# Mutating a nanobody against an NTF2 family protein

The target is a nuclear transport factor 2 (NTF2) family protein from Paracoccaceae, and the sequence used may be one domain of it. The site spans several strands and loops, where hydrophobic residues lie among charged ones, mostly arginines.

Target sequence: MQYSEVIAQMKRRADCLLRGDLDNLVKEYVFPFPVDLLSTRLVVCNPEDGRAMLDLQRKSLIERGVTTLHPEVTAIDLPRTGRLRIWVDWHEMAPTQDAVRVSSAVYYCSVHGGQLKFEMINYVRLSMPEMQPQFAALALSA

The binder is a nanobody (VHH) of 114 residues, with three complementarity-determining loops, CDR1 to CDR3.

Starting sequence: DVQLQESGGGLVQAGGSLRLSCAASGSLFDFAFTGWWRQAPGKEREFVARIDRDGDTTLADSVKGRFTISIDSAENTLALQMNRLKPEDTAVYYCFAIDGFHYWGQGTQVTVSS

Predicted complex (target, then binder):
């Protein structure tokens, strides 16, 4: 899978997220789907819980006035055949804000039919750490 | 490449017990978590149980109180103890592991007869 195709899929996911096309986003997950949020692990076991997580993320972006979510892919590696890790800095563009907020994530991916499937996400930096309790409330972490 | 191999499946009467084992080609502690899914004929794959490297476990509601998941660190095996088996537990049971990527075993058949 080429670098440009990775970028294109990440851009499509950002657009889907902001417009609320969550069903198409959830179809790209492989369950069980771990999400690490700094000190908290959420394990998403089904598409309905995956949709709820994405909807909370979308609502948080909209509440903060974000109109564009720009992915900067900072690294890709190929630790195994058919498997990728993708480092993405997500730049949150809001017309009313002077500074761009950034989240950083590592995506664990496989390739199926020329598209990425996401097996895990590790958020190593959150754009609004003060929102972590709201994301942690979705985590059914042990 | 990670290899997972299930064993311990078979035919058992309702109310009986089975113990499934999963051997991994590498240390089970290299994974974020490991666990079991099952698939009955004509049904979608269903989560059964998982355990993380800290020993925290999660079980599906349908098996709570009957199944126990554990890691034998000395044998480097993942185990699923299945007690009070019911005919609806009949399925192919798959071992899975996640180090960020998913790995699946080939599955082992469990059949529970009335």
């Amino acid at each position: 899978m080429q670098y440009s195709e990775v970028i294109a899929q990440m851009k499509r996911r950002a657009d889907c997220l902001l417009r609320g096309d969550l069903d198409n986003l959830v179809k790209e997950y492989v369950f069980p789907f771990p999400v690490d949020l700094l000190s908290t692990r959420l394990v998403v076991c089904n598409p309905e819980d995956g949709r709820a997580m994405l909807d909370l993320q979308r609502k948080s972006l909209i509440e903060r006035g974000v109109t564009t979510l720009h992915p900067e892919v900072t690294a890709i590696d190929l630790p195994r055949t058919g498997r990728l890790r993708i480092w993405v800095d997500w730049h949150e563009m809001a017309p009313t804000q002077d500074a761009v907020r950034v989240s950083s994530a590592v995506y664990y991916c496989s390739v199926h039919g020329g598209q990425l499937k996401f097996e895990m996400i590790n958020y190593v930096r959150l754009s609004m750490p003060e929102m972590q309790p709201q994301f942690a409330a979705l985590a059914l972490s042990a | 490449d990670v290899q997972l191999q299930e064993s311990g499946g078979g035919l058992v009467q309702a109310g009986g017990s089975l113990r499934l084992s999963c051997a991994a080609s590498g240390s089970l502690f290299d994974f974020a978590f490991t666990g079991w899914w099952r698939q009955a004929p004509g049904k979608e794959r269903e989560f059964v149980a998982r355990i993380d490297r800290d020993g925290d476990t999660t079980l599906a509601d349908s098996v709570k109180g009957r199944f126990t998941i554990s890691i034998d660190s000395a044998e480097n095996t993942l185990a699923l103890q299945m007690n009070r088996l019911k005919p609806e537990d009949t399925a192919v049971y798959y071992c899975f592991a996640i180090d960020g990527f998913h790995y699946w075993g080939q599955g082992t058949q469990v059949t529970v007869s009335s």

Residues are numbered sequentially along each chain, not by an antibody scheme. Every structure and outcome here comes from computational prediction, with no binding measured in the laboratory. Each design is made from the best design so far and compared with it.

## Design 1: A32L

Binder A32, in CDR1, becomes leucine. The starting nanobody cannot be placed reliably on the target, so the alanine has no contacts to describe.

The mutation is predicted to strengthen binding greatly and is carried forward. The nanobody now takes up a defined position, with L32 against target R41 and M120. Leucine probably reaches a nonpolar surface, formed by the methionine and the arginine's hydrocarbon stem, that alanine is too short to cover.

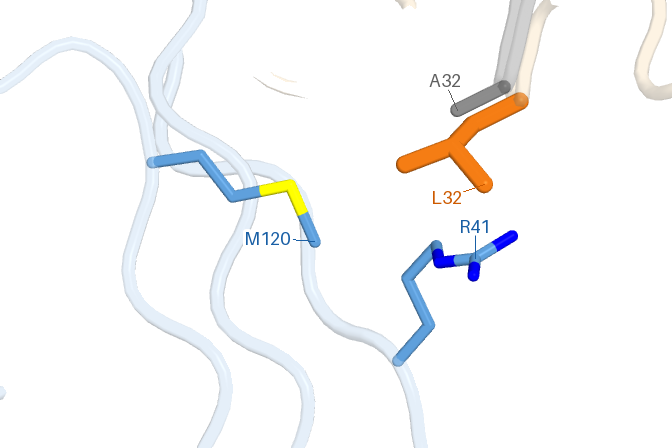
A32L beside target R41 and M120, with the old side chain in gray, the new one in orange and target residues in blue. Here and below, any dashes link polar atoms that lie close in one sampled model; the text goes by what most predictions agree on, which may be fewer bonds.

## Design 2: R50F/F101W

In CDR2, binder R50, which rests on target V43, becomes phenylalanine. In CDR3, F101, which lies among target P79, R83, L84, R85, Y108 and C109, becomes tryptophan.

Computed binding goes up, and both mutations are kept. F50 still meets target V43, plausibly a better match for a nonpolar ring than for a charge. W101 contacts target P79, R83, R85, Y108 and E119, and donates a hydrogen bond to the C109 backbone, which a phenylalanine ring cannot do.

Elsewhere, binder Y103 gains a hydrogen bond to target R83, binder H102 trades one to the backbone of target E119 for one to its side chain, and binder W37 replaces H102 against target F31. Neither mutation can be credited alone.

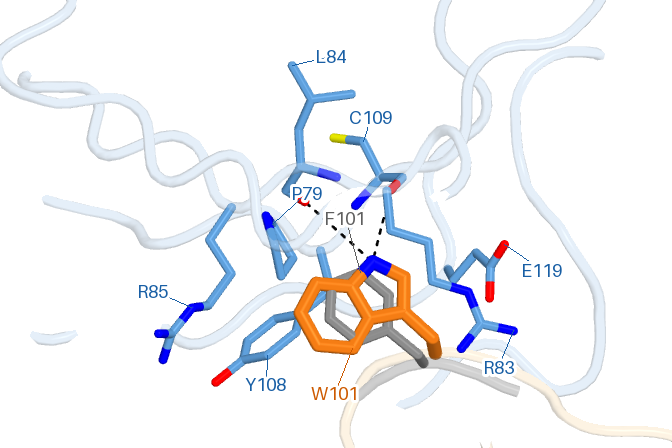
F101W among target P79, R83, L84, R85, Y108, C109 and E119.

## Design 3: I98L

Binder I98, a CDR3 residue lying against target P34, changes to its isomer leucine.

Predicted binding is essentially unchanged, so I98 stays. Leucine touches the same proline, suggesting that this hydrophobic contact tolerates either branching pattern.

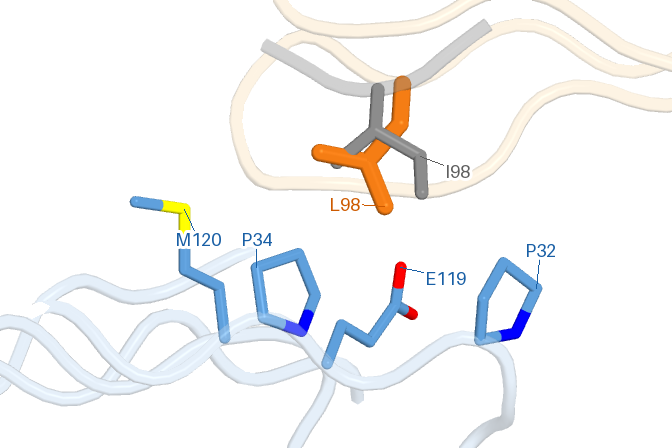
I98L with target P32, P34, E119 and M120.

## Design 4: D99F/W101D

Two CDR3 residues change together. D99, which only grazes target Y108, becomes phenylalanine, while W101, nestled among target P79, R83, R85, Y108 and E119, becomes aspartate.

This design is predicted to bind far worse and is dropped. It has no dependable placement on the target. Losing the tryptophan's broad contact is a likely cause, although the effects of the two mutations cannot be separated here.

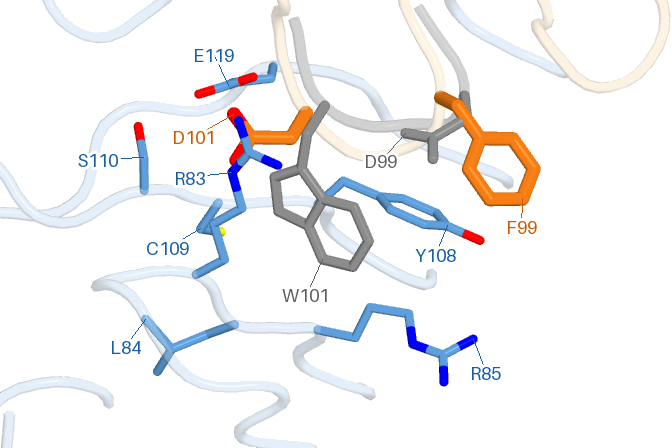
D99F/W101D laid onto the earlier design's pose, near target R83, R85, Y108, C109 and E119.

## Design 5: W101R

Arginine replaces binder W101, whose ring sits by target R83, R85 and Y108 and hydrogen-bonds to the C109 backbone.

Computed binding falls sharply, and W101 is retained. Again, no reliable arrangement of the complex emerges. Arginine could in principle pair with target E119, but it lacks the broad aromatic face and may be repelled by the target's arginines.

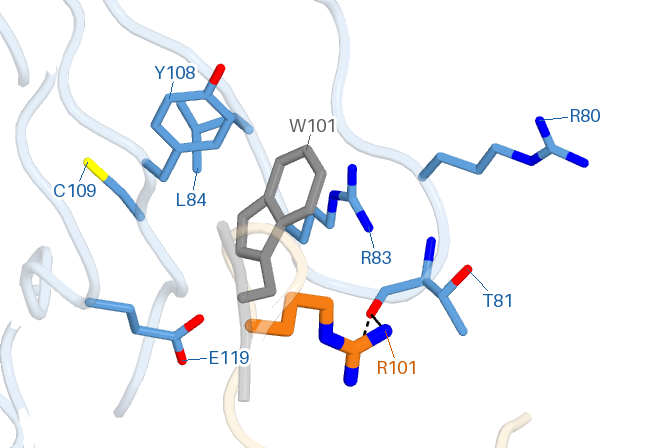
W101R with target residues including R80, R83, Y108, C109 and E119.

## Design 6: D99V

Binder D99, at the very edge of target Y108, is changed to the nonpolar, branched valine.

The mutation is expected to hurt binding badly and is discarded. V99 makes no consistent contact with the target, and losing so faint a touch hardly explains the drop. Aspartate may instead help shape CDR3, since it suits tight turns that valine generally fits poorly.

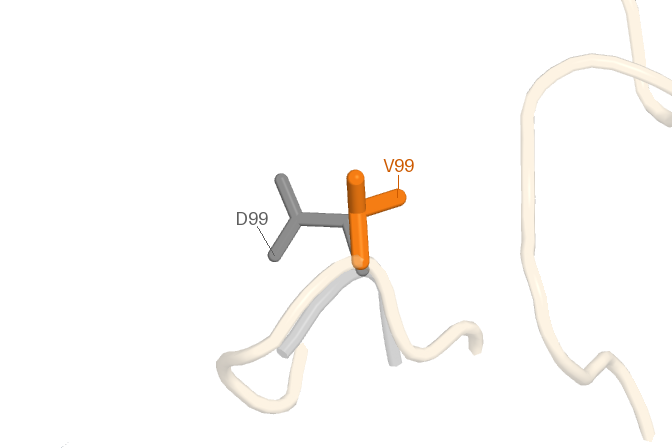
D99V, with no target residue near enough to be drawn.

## Design 7: L32M/Y103F

Binder L32, in contact with target M120, becomes methionine. Y103 in CDR3, which both leans on and hydrogen-bonds to target R83, becomes phenylalanine.

The pair leaves computed binding about level and is not adopted. M32 lies against target R41 and M120, and F103 against target R80 and R83. Both conservative replacements seem to preserve packing, though opposing effects could cancel in a double mutant.

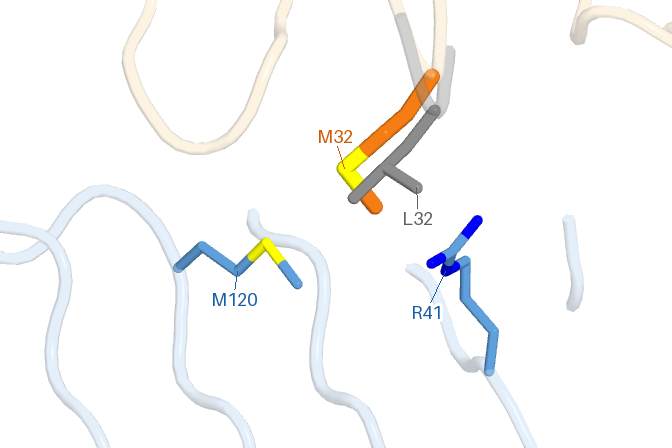
L32M next to target R41 and M120.

## Design 8: Y103F

Here the only change is removal of the hydroxyl from binder Y103, the hydrogen-bonding partner of target R83.

The design is predicted to bind about as well as the best design so far, which keeps its tyrosine. F103 loses the bond but touches target R80 as well as R83. The ring thus appears sufficient, and by inference L32M was close to neutral too.

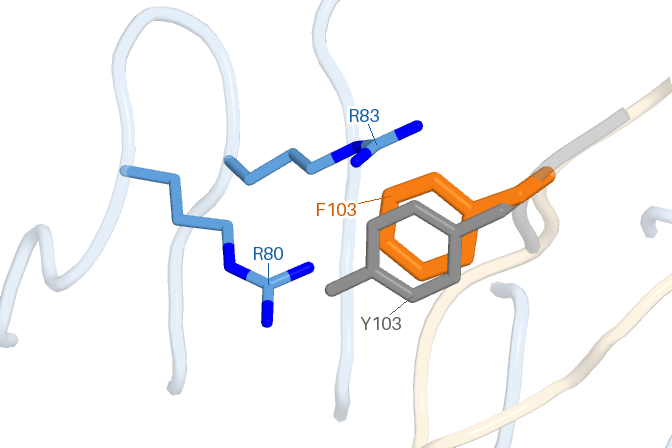
Y103F beside target R80 and R83.

## Design 9: D99N

Binder D99, with its marginal contact to target Y108, becomes asparagine, similar in shape but uncharged.

This is predicted to weaken binding, so D99 remains. N99 brushes Y108 just as lightly, leaving the loss unexplained by contacts. As asparagine costs less than valine, both the shape and the charge of aspartate may matter, perhaps for loop conformation or attraction to an arginine-rich site.

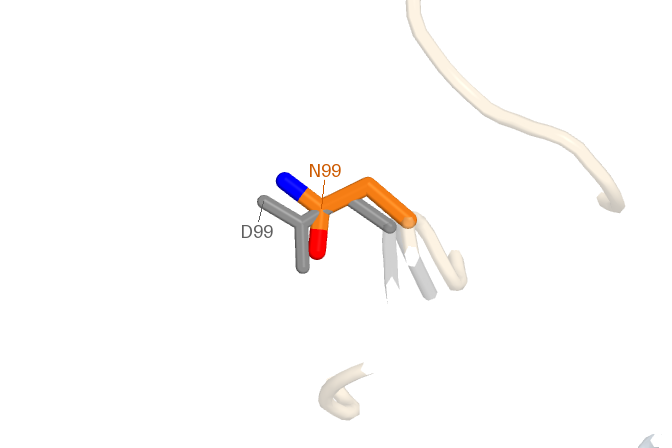
D99N, with no target residue within drawing range.

## Design 10: F33L

Binder F33 in CDR1 spreads across target P34, R41 and V43. It is replaced by the smaller leucine.

The change is expected to help binding and joins A32L/R50F/F101W in the best design so far. L33 keeps only the contact with target V43, so the contacts do not account for the gain. Leucine may simply fit with less strain.

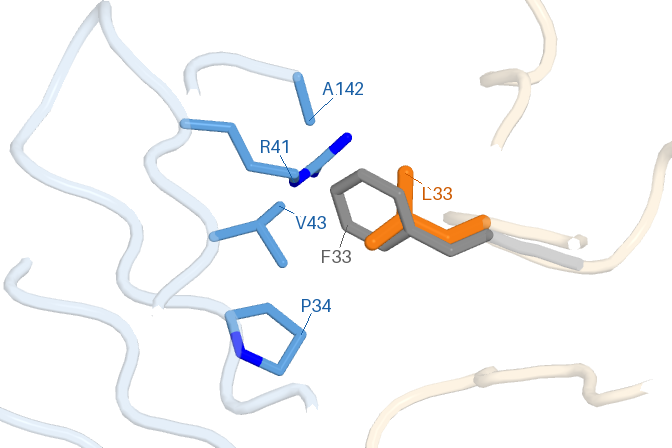
F33L with target P34, R41, V43 and A142.

## Design 11: F29S

Binder F29, a CDR1 residue with no lasting target contact, becomes serine.

Computed binding hardly moves, and F29 is left in place. The serine does not engage the target either, which suggests that this position lies outside the interface despite belonging to a CDR.

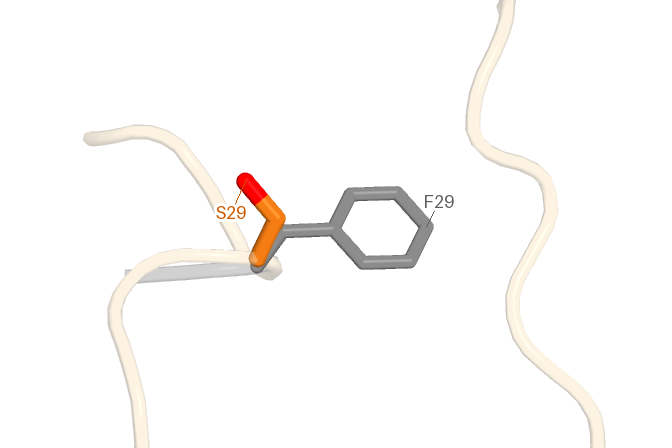
F29S, with no target residue close enough to show.

## Design 12: L32S

Small, polar serine takes the place of binder L32, which rests against target R41 and M120.

The design is predicted to bind worse and is set aside. The backbone of S32 hydrogen-bonds to target R41, but the side-chain packing is gone. That bond apparently does not repay the lost hydrophobic contact.

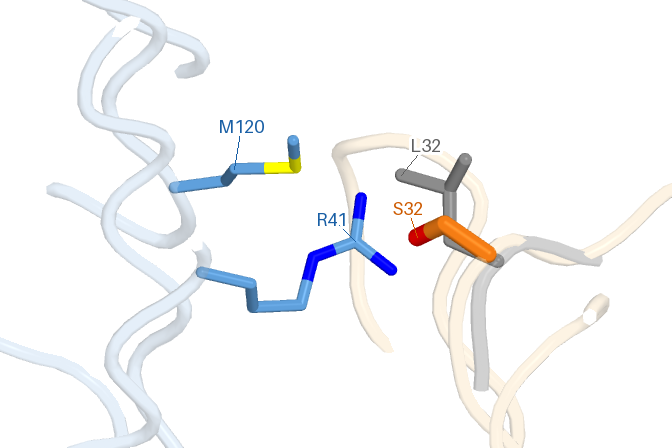
L32S near target R41 and M120.

## Design 13: L32D

The same binder leucine, packed against target R41 and M120, becomes negatively charged aspartate.

Computed binding goes down, so L32 stays. D32 touches target M120 but forms no salt bridge with R41, and the backbone of binder H102 loses its hydrogen bond to target R83. This spot seems to favor nonpolar bulk, even with an arginine nearby.

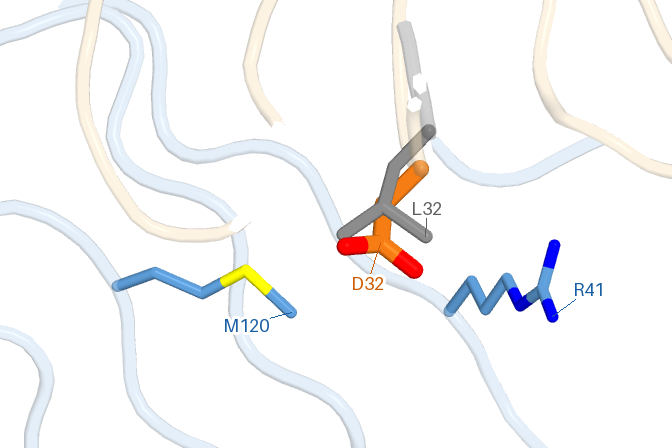
L32D alongside target R41 and M120.

## Design 14: G100L

Binder G100 in CDR3 skims target Y108, E119 and M120. Leucine adds a hydrophobic side chain where there was none.

The mutation is predicted to weaken binding severely and is not kept. L100 contacts target Y108 and M120, but the interface shifts around it. Binder W101 loses its bond to target C109, binder F47 leaves target C45, and binder L32 moves from target M120 to P34. Binder F50 picks up target P32, while binder R53 approaches the like charge of target R41. The added side chain probably pushes the nanobody out of its earlier fit.

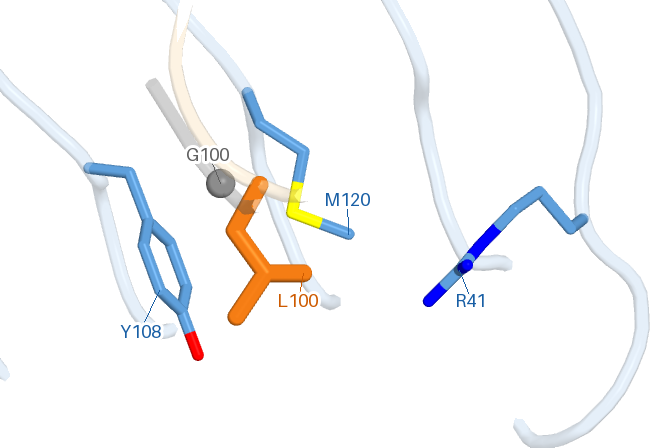
G100L with target R41, Y108 and M120.

## Design 15: G100Y

Tyrosine now replaces binder G100, just within reach of target Y108, E119 and M120.

Predicted binding declines, though less than with leucine, and glycine is retained. Y100 lies against target Y108 and M120, while the backbone bond from binder H102 to target R83 disappears. Since the larger residue does less harm, size cannot be the whole explanation. The loop may also depend on backbone angles that glycine adopts most easily.

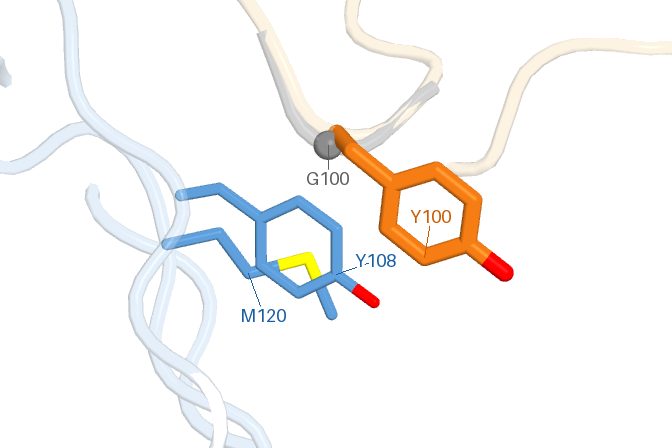
G100Y beside target Y108 and M120.

## Design 16: W101S

Binder W101, which spans target P79, R83, R85, Y108 and E119 and bonds to C109, is shortened to serine.

This is expected to hurt binding, and tryptophan stays. S101 hydrogen-bonds to target R83, but binder H102 and Y103 lose their bonds to that arginine, and Y103 also loses its packing there. Taken with W101R, this suggests that a large ring both fills this part of the site and positions its CDR3 neighbors.

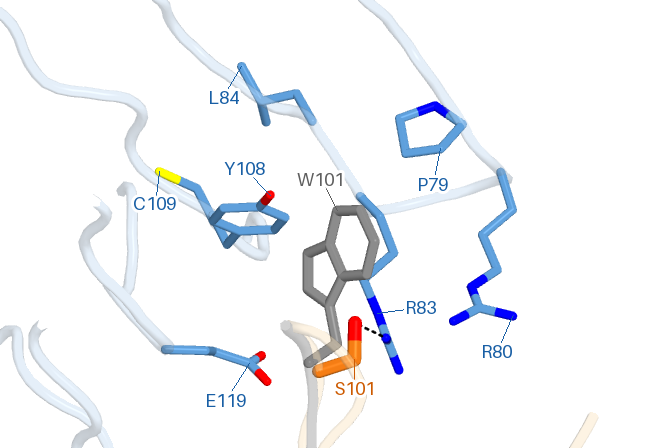
W101S among target residues including P79, R83, Y108, C109 and E119.

## Design 17: D52F

Binder D52 in CDR2, in glancing contact with target A142, becomes phenylalanine.

Computed binding is much the same, and the mutation is not carried forward. F52 meets target R41 and V43, and binder D54 and D56 form salt bridges with R41, but binder L32 loses touch with that arginine. The gains and the loss may offset each other.

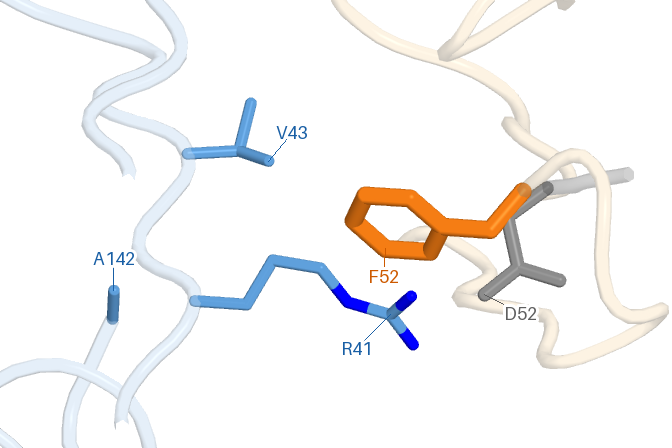
D52F with target R41, V43 and A142.

## Overall design: A32L/F33L/R50F/F101W

Design 10 is the best overall. It is predicted to bind far better than the starting nanobody, with moderate confidence in the modelled interface.

Final sequence: DVQLQESGGGLVQAGGSLRLSCAASGSLFDFLLTGWWRQAPGKEREFVAFIDRDGDTTLADSVKGRFTISIDSAENTLALQMNRLKPEDTAVYYCFAIDGWHYWGQGTQVTVSS

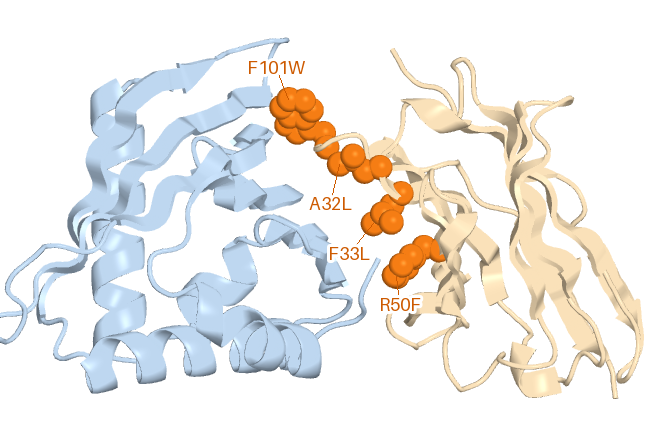
The final complex, with the target in pale blue, the binder in pale orange and the A32L/F33L/R50F/F101W side chains as orange spheres.

## What this target wants from a binder

The predictions favor a large aromatic at binder position 101, where tryptophan sits among target P79, R83, R85, Y108 and E119 and bonds to the C109 backbone. They also favor D99 and G100 just before it, although these scarcely meet the target. Binder H102 adds hydrogen bonds to target P32, R83 and E119, and either tyrosine or phenylalanine serves at binder position 103.

Around target R41, V43 and M120, the preference is for nonpolar binder residues: leucine or methionine at 32, and leucine over phenylalanine at 33. Binder F50 fits this pattern, though its benefit appears only jointly with F101W. Isoleucine or leucine at 98 covers target P34. Binder W37, F96 and W104 gather on target P32, binder F47 and T58 meet target L140, and binder D1 pairs with target R80, but their importance is untested.

The predictions argue against serine or aspartate at binder position 32, a charged or small polar residue at 101, a bulky side chain at 100, and replacing D99. They favor preserving the fit of CDR3 over adding contacts that disturb it.